# A nanobody against Protein ninG

A histidine, able both to pack against side chains and to form hydrogen bonds, sits on a helix of our target, Protein ninG. The starting nanobody meets it with CDR1, while the other loops and the framework cover a mixed charged and hydrophobic surface.

Target sequence: MPKRKKSVRSLIKKLDKVFSEFTRKKGAIDGTEKCVTCGVRRPWKELQCGHFISRRHASVRFDSRNVAPQCARCNVFRYGEQYLFGKYVDDTYGVGTADALFEKSRESKKWSIPELEELIEHYNKLNNLDAMKTR

Starting binder: QVQLVESGGGLVQAGGSLRLSCAASGFTFGPPYEYWYRQAPGKEREWVAAISWLGGSTEYADSVKGRFTISRDNAKNTVYLQMNSLKPEDTAVYYCYVDYLRQYWGQGTQVTVSA

This is the structural model for those sequences.
Amino acid sequence: MPKRKKSVRSLIKKLDKVFSEFTRKKGAIDGTEKCVTCGVRRPWKELQCGHFISRRHASVRFDSRNVAPQCARCNVFRYGEQYLFGKYVDDTYGVGTADALFEKSRESKKWSIPELEELIEHYNKLNNLDAMKTR
Amino acid sequence: QVQLVESGGGLVQAGGSLRLSCAASGFTFGPPYEYWYRQAPGKEREWVAAISWLGGSTEYADSVKGRFTISRDNAKNTVYLQMNSLKPEDTAVYYCYVDYLRQYWGQGTQVTVSA
Repeated sequence: MPKRKKSVRSLIKKLDKVFSEFTRKKGAIDGTEKCVTCGVRRPWKELQCGHFISRRHASVRFDSRNVAPQCARCNVFRYGEQYLFGKYVDDTYGVGTADALFEKSRESKKWSIPELEELIEHYNKLNNLDAMKTR
Repeated sequence: QVQLVESGGGLVQAGGSLRLSCAASGFTFGPPYEYWYRQAPGKEREWVAAISWLGGSTEYADSVKGRFTISRDNAKNTVYLQMNSLKPEDTAVYYCYVDYLRQYWGQGTQVTVSA
């Protein structure tokens, strides 16, 4: 049987999944995490991986400063709450971070298979550590 | 235990150069990025530079473009910030930052640039 060939698109989908899990889980306490834009606390599995700059922008799609847990109300029904998200980004990391993400999003990025595989392996490993599993 | 330790700060006159180092212990630098930030007295912490895990992509704040260079040495598990043509407004505590199992910041290293 011919071996199924990996594709950039399929690897991006796989990375999305493990990166989202990591993002929602890493800050959880007793299985719950806070929506960064409204403050509501939910089981981390019920939160979404919100993006400050849309993940259609490949250059920032996997930048950890561009993502945070969000409830469905903020992420879906409030269109991501980008203003509050931007304030969160700069408050958390430092002034100029939100602007740097905007500027980075204007650059093209062509993800390679080796890059994607290394990121997938990285987040899979982190998500499976004992400290992460108990969150 | 995960630690980041910055070094290489000091007092330098305007126009001079310094090279900062950030050494990691308890983990290996890796995906997706490593960062430098700085905080001047009485000001908010601000972003300075970023480097991708593979070292193929670097980014700089406008205020330091052309003067600062971020780099990494995977064998030494260390990230560097080469600072050239230093100005008094570069005076700050410089921090390296990574997001691993949580947000990790180093203790900071003081850079003072005299006129």

All structures and outcomes here are computed predictions, untested at the bench. Numbering runs sequentially along each chain, with no antibody scheme. Every edit is to the binder, and each mutant is built on and compared with the running best, initially the starting design.

## The polar patch and surrounding helices

Q: How would you characterise the impact of Y35Q with D99Q on the bound state?

A: It is predicted to be greatly destabilised. Y35 hydrogen-bonds to target D63 and lies against R65, while D99 makes a salt bridge with target K26 and a hydrogen bond to S64. The mutant has no reliable pose, but losing both ring and charge is a plausible cause.

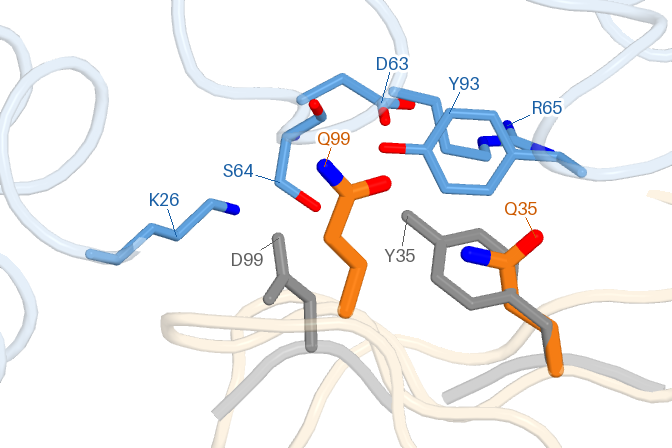
Y35Q and D99Q near target K26, D63 and R65, with old side chains gray, new ones orange and target residues blue. Each close-up shows one of several predicted models, with close polar atoms joined by dashes; only those that persist from model to model count as bonds in the text.

Q: Gain, loss or no change from L54R with Y100N?

A: A large predicted loss. L54 rests on target E115, and Y100 on target L126. Arginine might seem a natural partner for that glutamate, but no dependable pose supports the pairing, and the smaller asparagine probably covers leucine poorly.

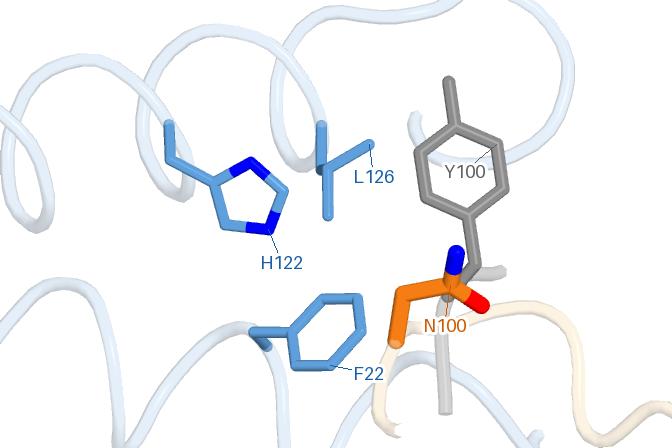
Y100N beside target F22, H122 and L126.

Q: Frankly, is P31N with Y35Q bad news for binding?

A: Yes, predicted binding suffers badly. P31 touches target L119 and H122, the histidine we began with, and its backbone hydrogen-bonds to the latter. The mutant cannot be placed confidently. Asparagine may loosen the loop while glutamine again removes the ring from target R65.

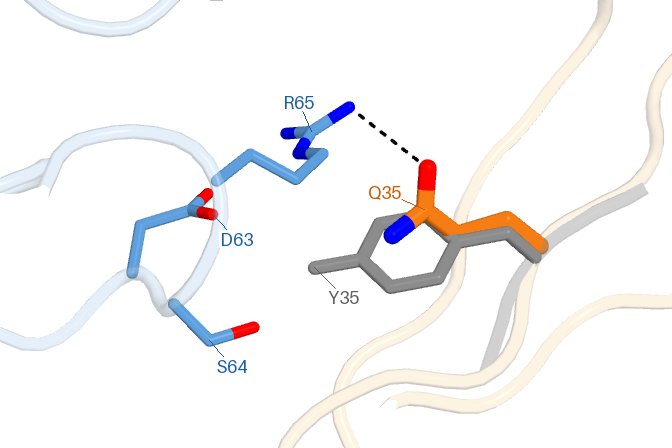
Y35Q beside target D63, S64 and R65.

Q: Pick the word for binding after L54I with Y97A: stronger or weaker?

A: Weaker, the prediction says. L54 meets target E115 and Y97 meets target Y93, but the new contacts are uncertain. Deleting an aromatic ring looks more disruptive than moving a branch, though neither edit is tested alone.

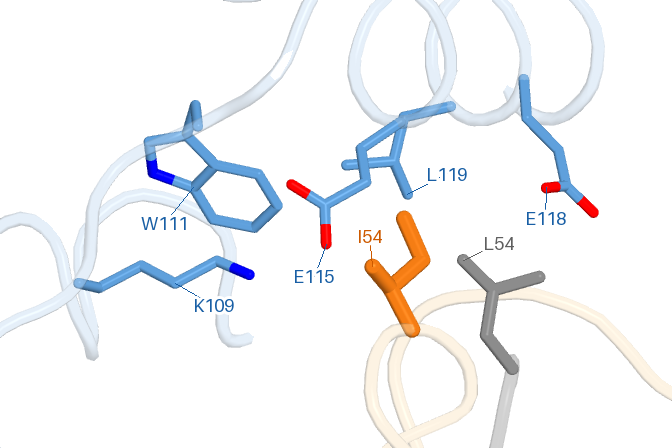
L54I among target W111, E115, E118 and L119.

Q: Does Y33R with D99S help or hurt?

A: It hurts predicted binding severely. Y33 leans on target D63 and hydrogen-bonds to target K104. No trustworthy pose emerges, so we can only infer that arginine may repel that lysine, while serine cannot replace the salt bridge to target K26.

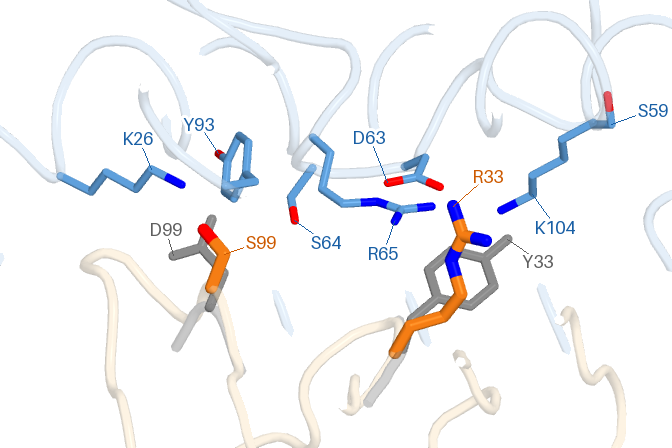
Y33R and D99S near target K26, D63 and K104.

## The loops along the histidine's helix

Q: How would you characterise the impact of P32V with W53P on the bound state?

A: The modelled complex is strongly destabilised. P32 only grazes target F62, L119 and Y123, and W53 hardly reaches target E118. Such faint contacts explain little, and the new pose is uncertain. Proline may distort CDR2.

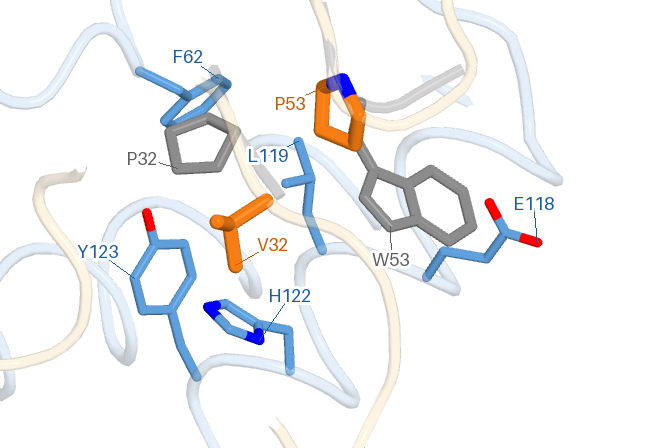
P32V and W53P near target F62, E118, L119 and Y123.

Q: Gain, loss or no change from P31F with L101Q?

A: A heavy computed loss. P31 fits against target H122, while L101 nestles against target L129 and M132, its backbone hydrogen-bonded to target R135. The mutant finds no convincing placement. Phenylalanine may crowd the helix, and glutamine probably suits the hydrophobic patch poorly.

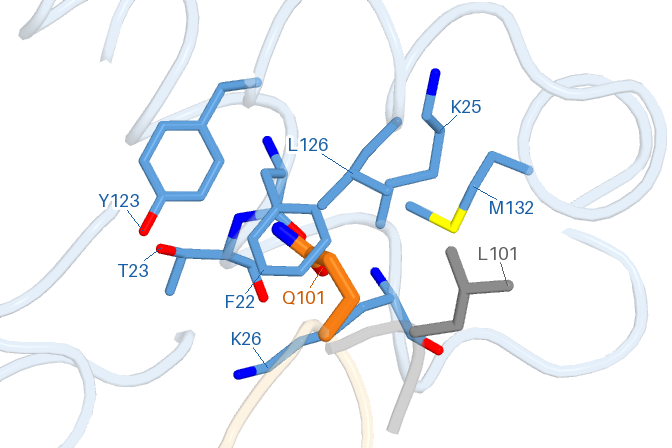
L101Q among target F22, K26, L126 and M132.

Q: Is P31G with Y33L bad news for binding?

A: Yes, binding is expected to fall sharply. The new contacts are unresolved. Glycine may make the loop too flexible beside target H122, and leucine lacks the hydroxyl that Y33 offers target K104.

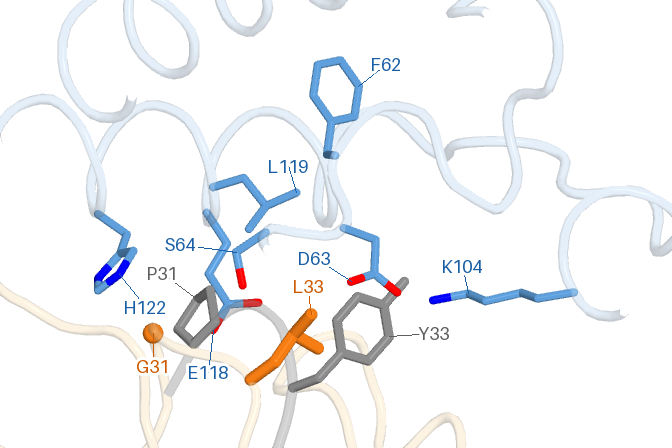
P31G and Y33L near target D63, K104, L119 and H122.

Q: Stronger or weaker: which describes binding after Y35L with L101R?

A: Much weaker, as modelled. Leucine cannot reproduce the hydrogen bond from Y35 to target D63, and arginine brings charge to a position facing target L129 and M132. Either could matter, but there is no credible pose to inspect.

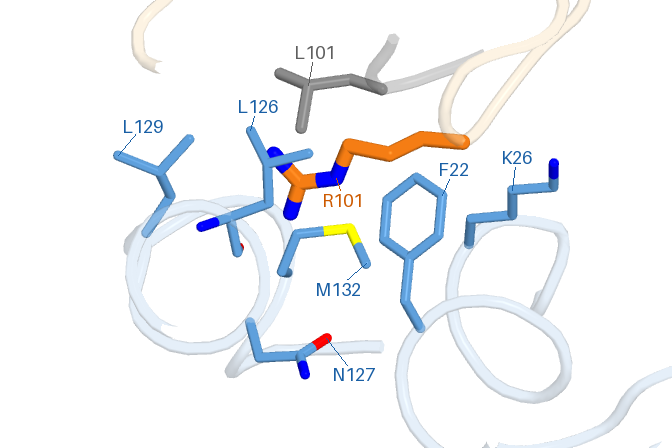
L101R among target F22, K26, L129 and M132.

Q: Does F29V with P32V help or hurt?

A: It helps predicted binding, and this mutant becomes the running best. F29 has no steady contact, whereas V29 lies along target H122, K125, L126 and L129. V32 settles against target H122 and Y123. Binder P31 loses its contacts, and G30 takes over the backbone hydrogen bond to the histidine.

The loop appears to reseat itself, with compact valines fitting the helix. Since P32V also appears in the earlier loss with W53P, its partner edit seems to matter.

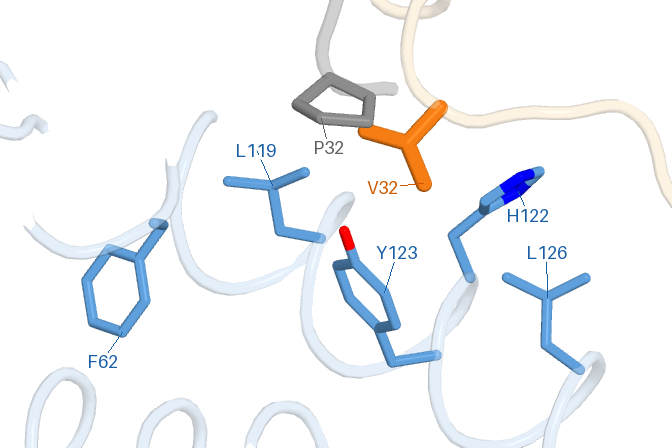
P32V beside target L119, H122 and Y123.

## The hydrophobic patch and nearby charges

Q: How would you characterise the impact of D99E with L101Y on the bound state?

A: It is greatly destabilised in the prediction. E99 hydrogen-bonds to target S64 but loses the aspartate's salt bridge to target K26 and its contacts with target Y93. Y101 adds target A131 while giving up target F22 and R135. Keeping the charge at binder position 99 may not suffice when the side chain lengthens.

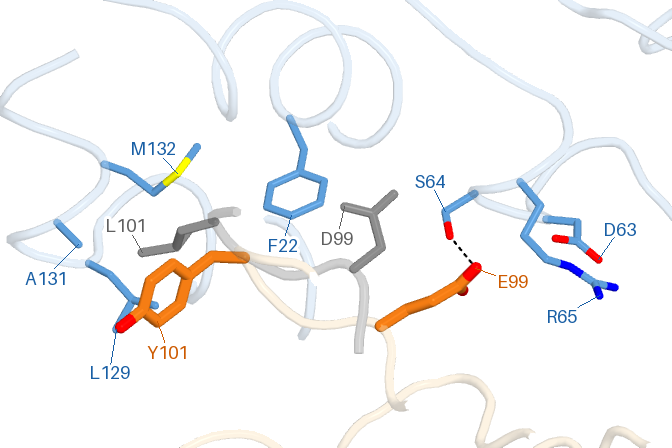
D99E and L101Y near target S64, L129, A131 and M132.

Q: Gain, loss or no change from G55D with L101Y?

A: A predicted gain, and both edits join the running best. Where glycine has no lasting contact, D55 forms a salt bridge with target K109, despite the nearby negative charge of target E115. Y101 covers target L129, A131 and M132, this time keeping the backbone bond to target R135. Tyrosine can evidently be accommodated, which casts suspicion on D99E in the previous mutant.

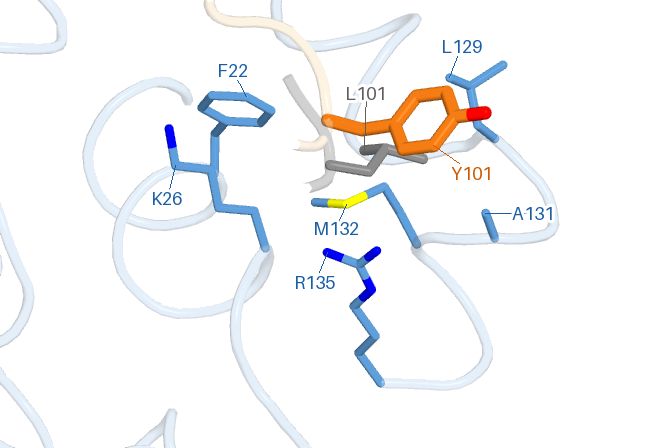
L101Y beside target L129, A131, M132 and R135.

Q: Honestly, is V29I with P31G bad news for binding?

A: Yes, computed binding suffers greatly. V29 sits against target H122 and K125, while P31 now only brushes the histidine. The mutant's pose is uncertain. Isoleucine may be too bulky, or proline may matter for loop shape even with little contact.

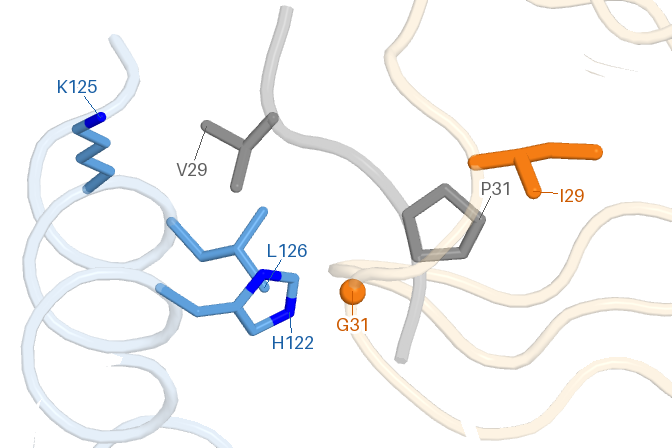
V29I and P31G near target H122, K125 and L126.

Q: Pick the word for binding after G30S with Y101L: stronger or weaker?

A: Far weaker, by prediction. G30 supplies the backbone bond to target H122, and Y101 covers the hydrophobic patch. No reliable pose remains. Because leucine serves at position 101 in earlier designs, suspicion leans toward serine disturbing a turn that glycine permits.

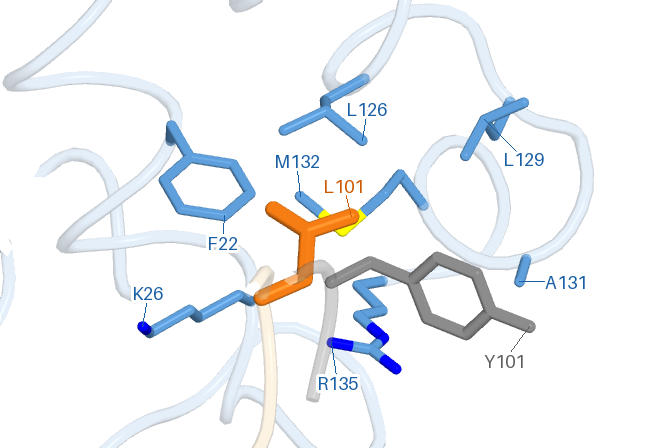
Y101L near target L129, A131, M132 and R135.

Q: Does V29K with Y100W help or hurt?

A: It hurts modelled binding. K29 gains a salt bridge to target E121, but the valine's packing on target H122 and K125 disappears, as does the backbone bond from binder G30. W100 touches target L126 just as tyrosine does. The new charge pair apparently fails to repay the lost fit.

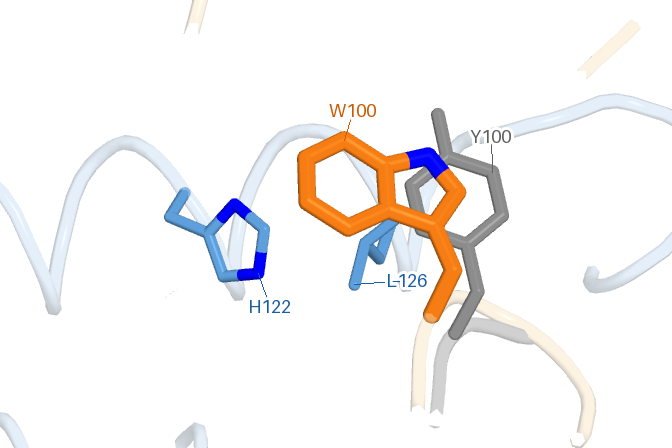
Y100W beside target H122 and L126.

## Around the target's K104 and D63

Q: How would you characterise the impact of Y33E with E59Y on the bound state?

A: It is predicted to be stabilised, and the running best takes both edits. Y33 by now only skims the target, whereas E33 makes a salt bridge with target K104, although close to the negative target D63. Y59 keeps the packing on that lysine and replaces a like-charge encounter with target E107 by packing and a hydrogen bond. Either edit may contribute.

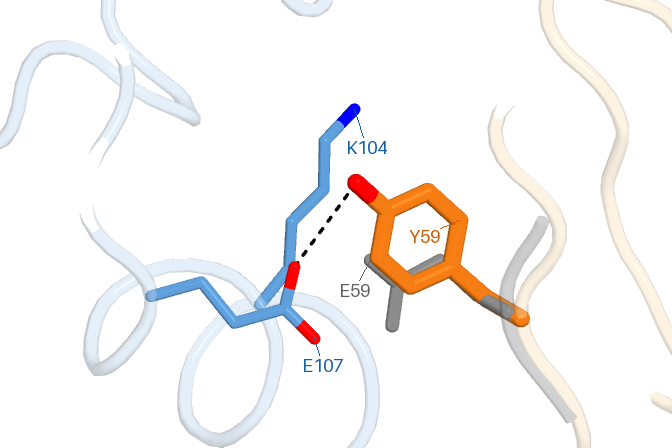
E59Y beside target K104 and E107.

Q: Gain, loss or no change from Y35D with Y97L?

A: A large loss is predicted. Y35 rests against target R65 and Y97 against target Y93, and the mutant cannot be positioned with confidence. Both sites may prefer broad rings, and aspartate could also be repelled by target D63.

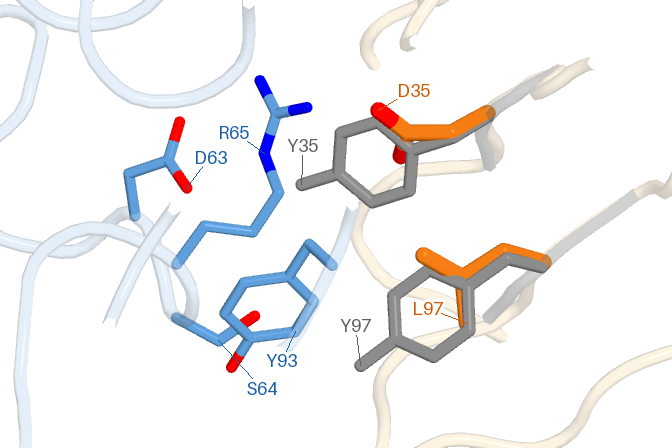
Y35D and Y97L near target D63, R65 and Y93.

Q: Is E33Q with Y101L bad news for binding?

A: Yes, expected binding drops steeply. Q33 loses the salt bridge to target K104 and scarcely makes contact. L101 keeps target L129, M132 and R135 but loses A131. The missing charge is a plausible cause, though reduced packing may share the blame.

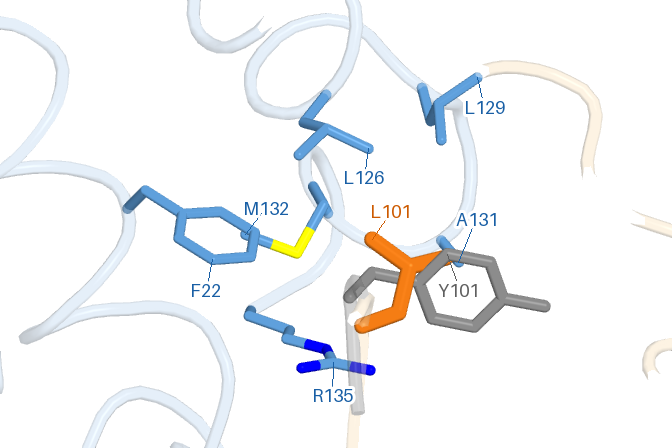
Y101L among target F22, L129, A131 and M132.

## The whole interface

The best design overall carries F29V, P32V, Y33E, G55D, E59Y and L101Y. It is predicted to bind far better than the start, with a confidently modelled interface.

Final binder: QVQLVESGGGLVQAGGSLRLSCAASGFTVGPVEEYWYRQAPGKEREWVAAISWLDGSTYYADSVKGRFTISRDNAKNTVYLQMNSLKPEDTAVYYCYVDYYRQYWGQGTQVTVSA

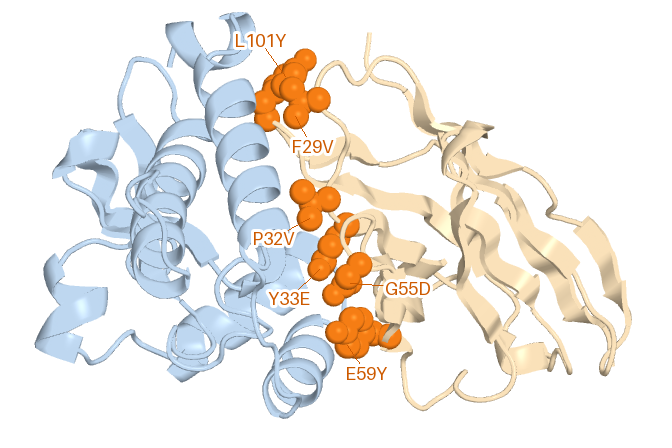
The final complex, with the target pale blue, the binder pale orange and side chains that differ from the start as orange spheres.

So what does this target want? Since the edits come in pairs, individual preferences remain inferences. Along the target's H122 helix, the predictions favor compact valines at binder positions 29 and 32, with G30 and P31 preserved between them. They favor acids facing lysines: binder E33, D55 and D99 pair with target K104, K109 and K26, respectively.

They also favor tyrosines at binder positions 35, 59, 97, 100 and 101, against target R65, E107, Y93, L126 and the patch around M132, in that order. Binder L54 adds packing near target W111, while framework residues Y37, E44 to W47 and W105 hold the target stretch from T92 to A100.

The predictions argue against neutralising or lengthening binder D99, stripping the rings from 35 and 97, putting glutamine or arginine at 101, and trading the close fit of CDR1 for one more salt bridge.